The target is a clan AA aspartic protease, or possibly one domain of it, and the binder is a 119-residue nanobody.

Target sequence: MASPTTVVTPVYPYLEVEFTIGAFRSPTVLAYIDTGFDGYLIVPAAQTAILGPPQFSAPWELGDGSVVQAQEYRGSVYVSGLAVTIPARITLLGDEYLLGRGIVDRLRVTFDHGQRLLVEP

Starting nanobody: EVQLLESGGGLVQPGGSLRLSCAASGRVDDSFNIAWFRQAPGKERELVSEIKSSGKIVYADSVKGRFTISRDNSKNTLYLQMNSLKPEDTAVYYCNAELISYVEIDDYWGQGTLVTVSS

Co-folded model of the target and the binder:
Amino acid sequence: MASPTTVVTPVYPYLEVEFTIGAFRSPTVLAYIDTGFDGYLIVPAAQTAILGPPQFSAPWELGDGSVVQAQEYRGSVYVSGLAVTIPARITLLGDEYLLGRGIVDRLRVTFDHGQRLLVEP
Amino acid sequence: EVQLLESGGGLVQPGGSLRLSCAASGRVDDSFNIAWFRQAPGKERELVSEIKSSGKIVYADSVKGRFTISRDNSKNTLYLQMNSLKPEDTAVYYCNAELISYVEIDDYWGQGTLVTVSS
Repeated sequence: MASPTTVVTPVYPYLEVEFTIGAFRSPTVLAYIDTGFDGYLIVPAAQTAILGPPQFSAPWELGDGSVVQAQEYRGSVYVSGLAVTIPARITLLGDEYLLGRGIVDRLRVTFDHGQRLLVEP
Repeated sequence: EVQLLESGGGLVQPGGSLRLSCAASGRVDDSFNIAWFRQAPGKERELVSEIKSSGKIVYADSVKGRFTISRDNSKNTLYLQMNSLKPEDTAVYYCNAELISYVEIDDYWGQGTLVTVSS
């Protein structure tokens, strides 16, 4: 029996994750927690060349209200330090890694005074 | 197990209308994301419209204002009303039901129904 694991992020408000699409496994990346994003994981669009053909494209609204088509994959997200793997839609968009409520809502997350995140399964 | 069957495709003139139906042979409840996709020859499959499990409805920009997605839970059926059809809407249309659970993704596709918009 193991005690509950709590992870403290190295950079507020980011979380270290790895993602898997088919046979591809990412290195550990820092993903910004965005509770305003109701999806799962956004990955920088530059990763398209590594990931192979997408399962489909879908419209995504950007912060300025414009709409773009983005490539999407089905895969999973592994939360480093928690041994938690979450099935996910993974969207290639923009130039940053973002985690949405599809991942965050599977976890207990404490935003502590703008200085750290405490994350538990 | 879920099986999906599309119907309602056909040949229509520009400006015309069609209503696509997707009958599910298993239980597809509100926990599923349900959607219409389309694929034209030589192009990748694209999302046309989706009703997310949250109840949120999404449309591709190219169909917004012309197409309406709906469902009838009593008949276990998903619909796509397509108005003001254009030649660029020509494609095979696919019904999709997706359940992203805590442990797995269940993903079901129909065989597709062809829509041709041609003068």

The target site includes strand residues such as Phe56, Arg74 and Arg89, a loop running from Asp38 to Tyr40, and the helical residues Arg101, Gly102 and Arg106. Numbering is sequential along each chain, not an antibody scheme, and every substitution is in the nanobody.

All structures and binding outcomes here are computer predictions, not measurements. The starting design, whose placement on the target is uncertain, is the current lead until a variant improves on it.

## Variant 1

Problem: What follows from lysine 56 to arginine in CDR2, with glutamate 98 to glycine and isoleucine 100 to leucine in CDR3?

Solution: Predicted binding is weaker. Neither design docks convincingly, so contacts cannot explain why. The starting design stays.

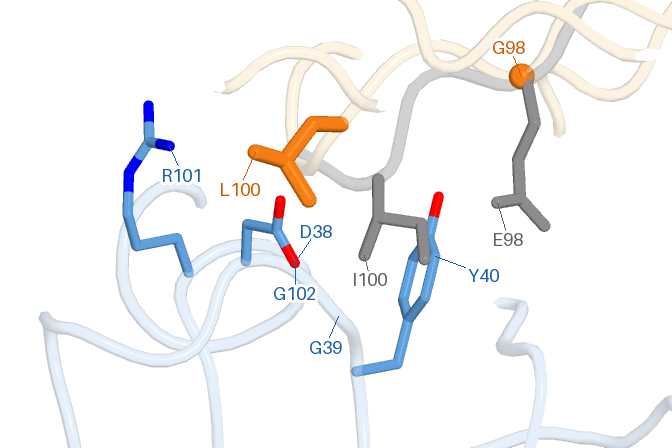
Leu100 and Gly98 near target Asp38, Tyr40 and Arg101, with old side chains gray, new ones orange and target residues blue. Each close-up shows one of several predicted models, with close polar atoms joined by dashes; the text goes by what most predictions agree on, which may be fewer bonds.

## Variant 2

Problem: How do serine 101 to glycine and tyrosine 102 to glutamine in CDR3 fare?

Solution: The modelled interaction gets stronger, making this the current lead. A defined pose emerges, with the Gly101 backbone hydrogen-bonded to target Arg106 and Gln102 only brushing the surface. Glycine's flexibility may let the loop approach closely.

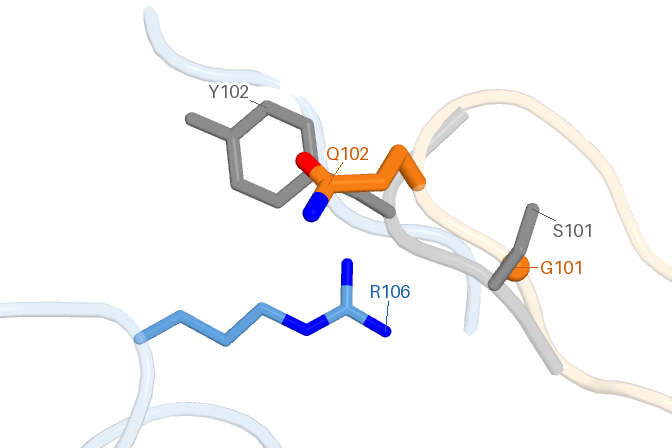
Gly101 and Gln102 near target Arg106.

## Variant 3

Problem: What about isoleucine 100 to phenylalanine, valine 103 to isoleucine and isoleucine 105 to glutamate in CDR3?

Solution: The effect is predicted to be positive, and all three carry forward. The pose shifts. Where Ile100 lay against target Tyr40 and Pro87, Phe100 covers target Asp38, Gly39, Tyr40, Arg101 and Gly102, a patch that plausibly suits a flat ring. Ile103 reaches target Tyr40, Arg74, Pro87 and Ala88, whereas valine just grazed Pro87. Position 105 loses its contacts, while binder Glu98 gains a hydrogen bond to target Tyr40.

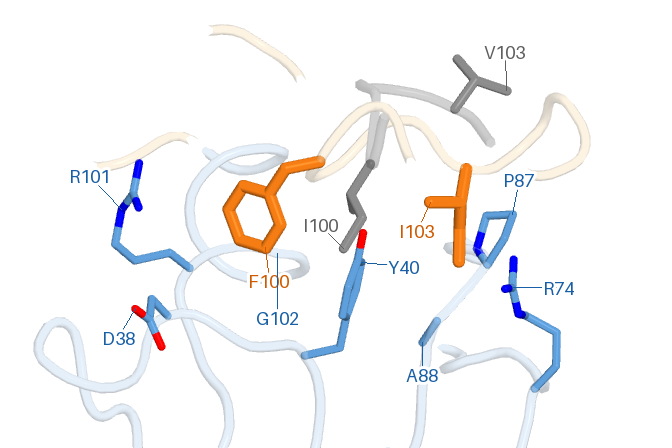
Phe100 and Ile103 near target Tyr40, Arg74, Pro87 and Arg101.

## Variant 4

Problem: Does tyrosine 59 to glutamine in CDR2 matter?

Solution: It is expected to help and joins the current lead. Both side chains only skim target Pro59, so the contacts leave the gain unexplained.

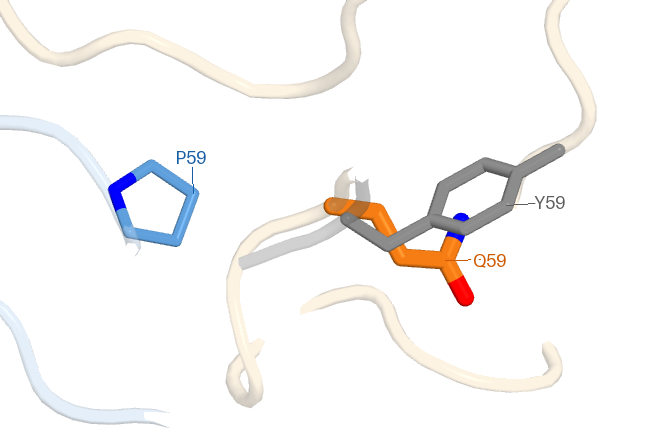
Gln59 near target Pro59.

## Variant 5

Problem: What comes of valine 58 to proline in CDR2, plus glycine 101 to phenylalanine and glutamate 104 to proline in CDR3?

Solution: The modelled interaction gets weaker, so the lead stands. Phe101 rests against the target helix but loses glycine's backbone hydrogen bond to target Tyr40. The prolines give up packing against target Pro59 and Pro87.

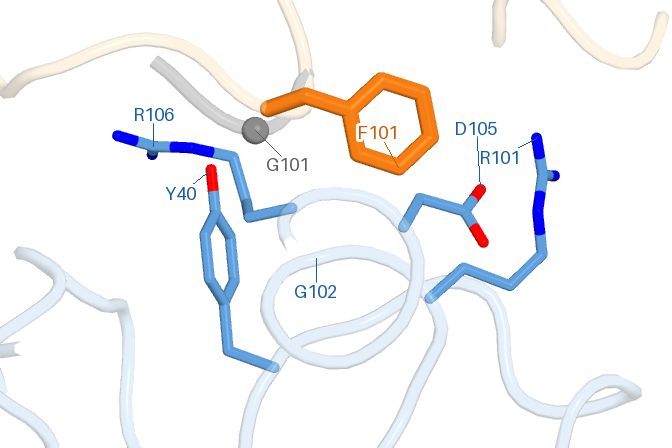
Phe101 near target Tyr40, Gly102 and Arg106.

## Variant 6

Problem: How does CDR3 respond to leucine 99 to phenylalanine and phenylalanine 100 to methionine?

Solution: Predicted binding is much weaker, and both are dropped. No reliable pose remains. Leu99 hardly touched the target, so losing the well-packed ring at 100 is the likelier cause.

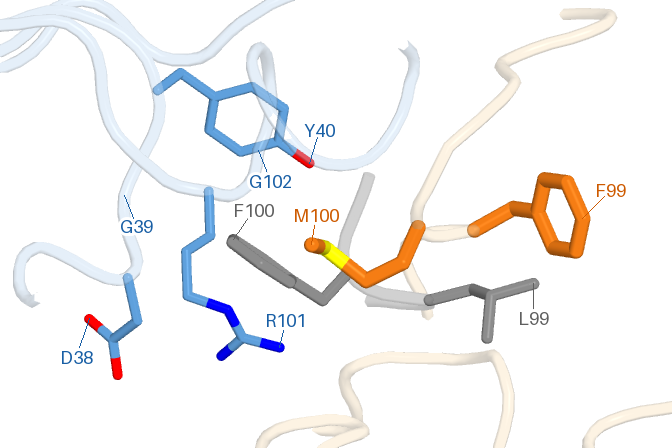
Phe99 and Met100 near target Asp38, Tyr40 and Arg101.

## Variant 7

Problem: What happens with valine 58 to phenylalanine, phenylalanine 100 to glutamate and isoleucine 103 to threonine?

Solution: The predicted effect is strongly negative, leaving the lead unchanged. Docking becomes uncertain. Two hydrophobic CDR3 contacts turn polar, and Glu100 could be repelled by target Asp38.

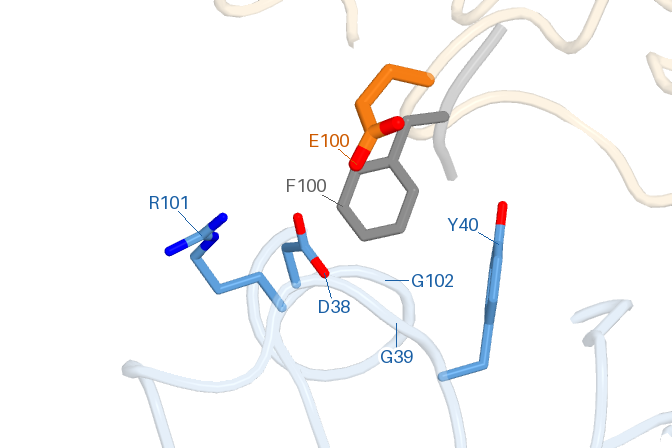
Glu100 near target Asp38, Tyr40 and Arg101.

## Variant 8

Problem: What does pairing phenylalanine 100 to isoleucine with glycine 101 to threonine do?

Solution: The pair is expected to hurt badly and is discarded. The pose is no longer dependable. Branched side chains may both cover less surface at 100 and hinder the Gly101 backbone bonds to target Tyr40 and Arg106.

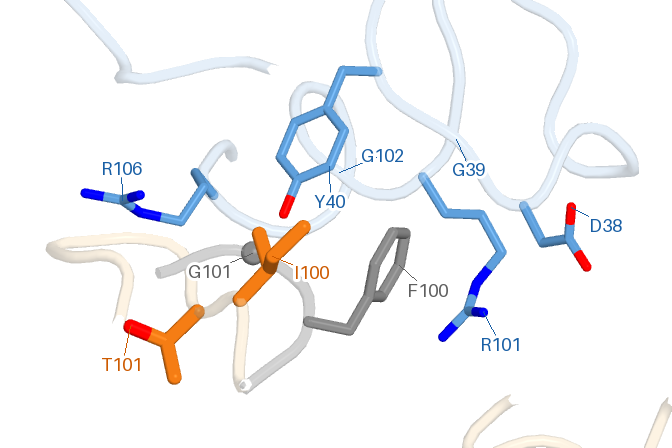
Ile100 and Thr101 near target Tyr40 and Arg106.

## Variant 9

Problem: And phenylalanine 100 to isoleucine with glutamine 102 to tryptophan?

Solution: Predicted binding is far weaker, so the lead remains. No clear pose forms. A ring at 102, where glutamine made only glancing contact, apparently cannot replace the one at 100.

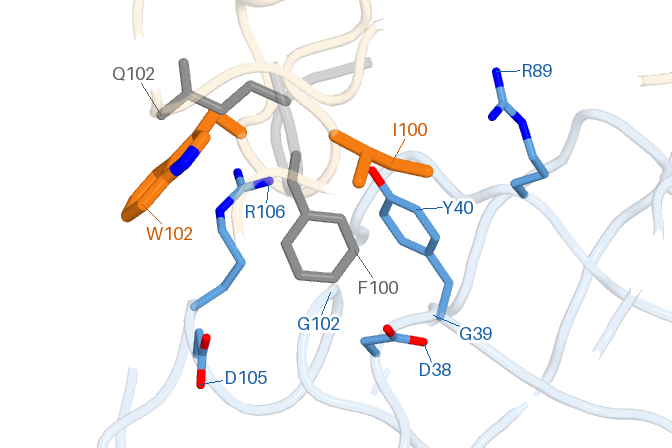
Ile100 and Trp102 near target Tyr40 and Arg106.

## Variant 10

Problem: How do glutamate 98 to aspartate and glycine 101 to alanine fare?

Solution: The modelled interaction gets much weaker, and neither is kept. Placement turns uncertain. Glu98 had hydrogen-bonded to target Tyr40 and formed a salt bridge with target Arg89. A shorter acid might miss the tyrosine, or alanine might restrict the loop.

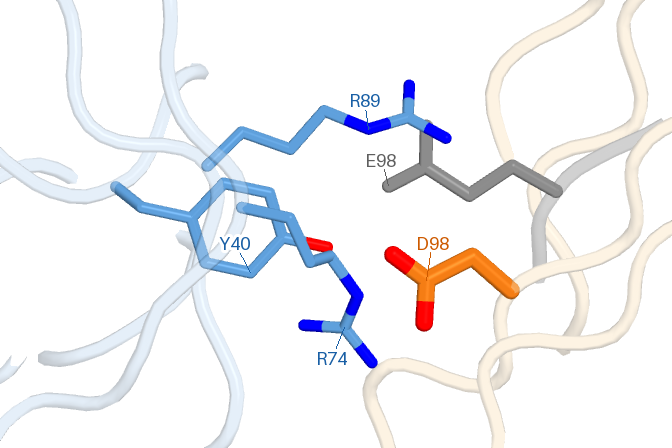
Asp98 near target Tyr40, Arg74 and Arg89.

## Variant 11

Problem: What results from phenylalanine 100 to tyrosine with isoleucine 103 to valine?

Solution: Predicted binding is weaker, and the lead holds. Tyr100 keeps most of the ring's packing and adds hydrogen bonds to the backbone of target Asp38 and Gly102. Val103, however, loses isoleucine's broad packing and its backbone bond to target Arg74, which may outweigh those additions.

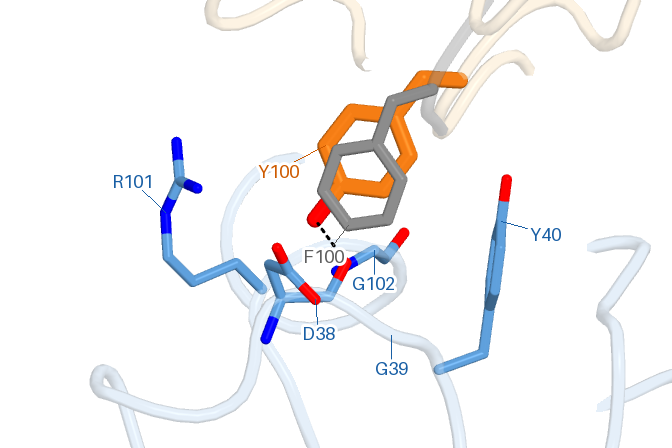
Tyr100 near target Asp38, Tyr40 and Gly102.

## Variant 12

Problem: What about glutamate 98 to aspartate with isoleucine 103 to tyrosine?

Solution: Predicted binding is about the same, so the lead is retained. Asp98 loses the bond to target Tyr40 but forms salt bridges with target Arg74 and Arg89. Tyr103 trades isoleucine's contacts for target Val84, Ile86 and Arg106. Aspartate can thus be tolerated, which casts suspicion on Ala101 in variant 10.

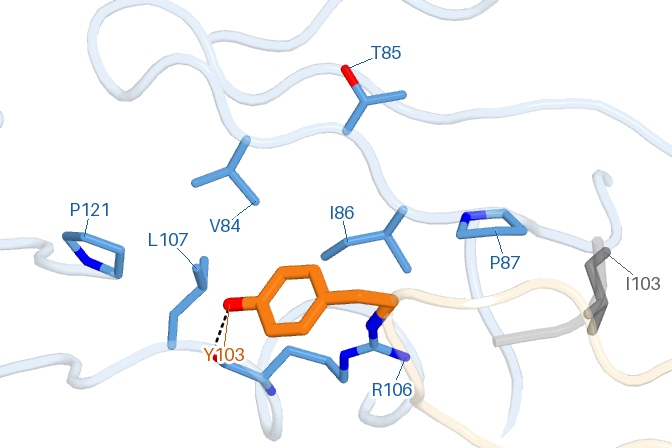
Tyr103 near target Val84, Ile86 and Arg106.

## Variant 13

Problem: What follows from phenylalanine 32 to tryptophan in CDR1 and leucine 99 to arginine in CDR3?

Solution: Predicted binding is much stronger, and this becomes the current lead. Position 32 still makes no lasting contact and 99 still only brushes target Tyr40, so the effect may be indirect. Elsewhere, binder Glu44, Asn96 and Glu98 gain polar bonds to target Gln71, Arg89 and Arg74 respectively, while binder Val58 and Ile103 lose some packing.

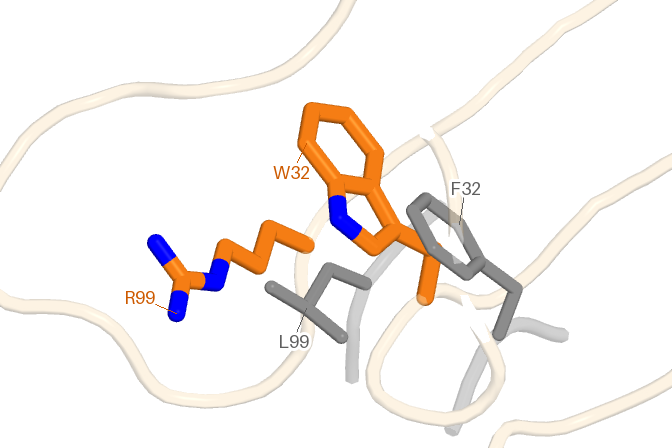
Trp32 and Arg99, with no target residue close enough to draw.

## Variant 14

Problem: How do serine 54 to glutamate in CDR2 and glutamate 105 to alanine in CDR3 fare?

Solution: They are expected to hurt and are not adopted. Glu54 brings negative charge close to target Asp38, which serine merely grazed. Ala105 forfeits the salt bridge to target Arg74 that Glu105 makes in the current lead. Both plausibly worsen the charge match.

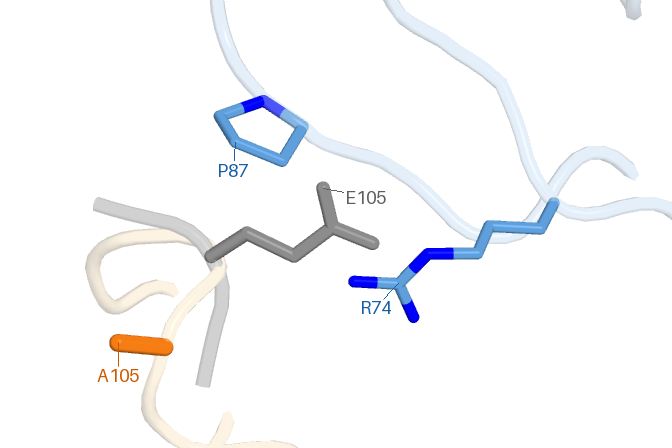
Ala105 near target Arg74 and Pro87.

## Variant 15

Problem: What comes of valine 58 to threonine with glycine 101 to threonine?

Solution: The modelled interaction gets far weaker, so the lead stays. No trustworthy pose survives. Val58 had little contact to lose, which points toward the replacement of glycine.

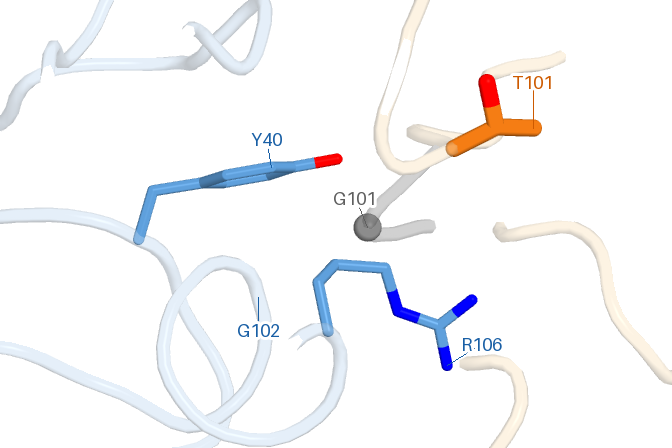
Thr101 near target Tyr40, Gly102 and Arg106.

## Variant 16

Problem: What do asparagine 96 to tyrosine, glycine 101 to alanine and aspartate 107 to tyrosine do in CDR3?

Solution: The predicted effect is negative, and none is kept. The tyrosines give up a hydrogen bond to target Arg89 and salt bridges to target Arg74 and Arg89. Ala101 touches target Gly102 but loses both backbone bonds.

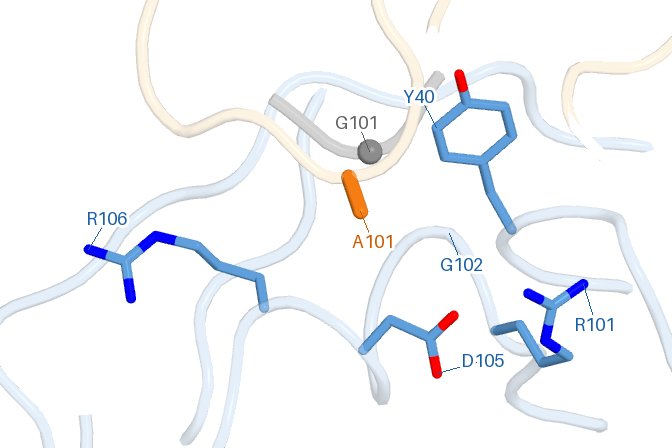
Ala101 near target Tyr40, Gly102 and Arg106.

## Variant 17

Problem: What happens with arginine 99 to lysine, glycine 101 to threonine and glutamate 105 to methionine?

Solution: Predicted binding is much weaker, and the lead stands. Docking is unreliable. Threonine may again disturb the backbone at 101, and uncharged methionine cannot form a salt bridge with target Arg74.

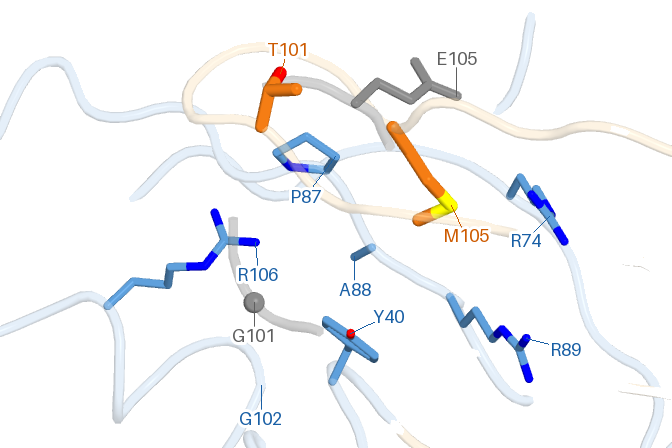
Met105 and Thr101 near target Tyr40, Arg74 and Arg106.

## What this target wants

Variant 13 is the best design, with a confidently modelled interface and far stronger predicted binding than the start. It carries Trp32, Gln59, Arg99, Phe100, Gly101, Gln102, Ile103 and Glu105.

Final nanobody: EVQLLESGGGLVQPGGSLRLSCAASGRVDDSWNIAWFRQAPGKERELVSEIKSSGKIVQADSVKGRFTISRDNSKNTLYLQMNSLKPEDTAVYYCNAERFGQIEEDDYWGQGTLVTVSS

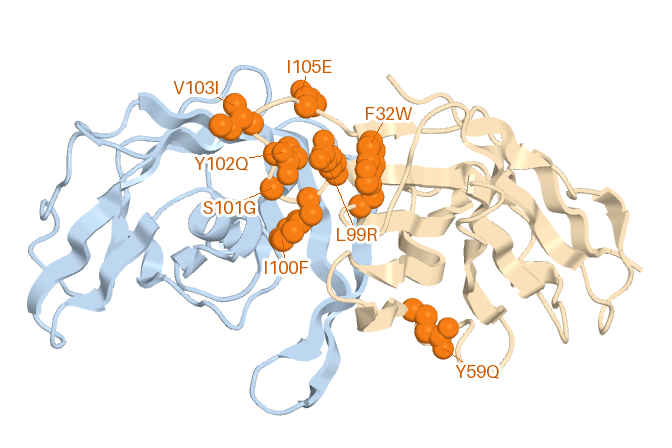
The final complex, target pale blue and nanobody pale orange, with changed side chains as orange spheres.

The predictions favor an aromatic ring at binder position 100, lying between the target's Asp38–Tyr40 loop and its helix, and glycine at 101, bonding through its backbone to target Tyr40 and Arg106. They also favor acids at 98, 105 and 107 facing target Arg74 and Arg89, supported by binder Asn96, and isoleucine or tyrosine at 103. Trp32, Gln59 and Arg99 are worth keeping despite little direct contact. Framework residues Phe37, Glu44, Arg45, Leu47 and Trp109, never varied, hold the target strand from Gln55 to Pro59.

The predictions disfavor non-aromatic residues at 100, any side chain at 101, smaller residues at 103, removing the CDR3 acids and adding negative charge near target Asp38. Each of these was tried only alongside other substitutions, so its individual cost remains an inference.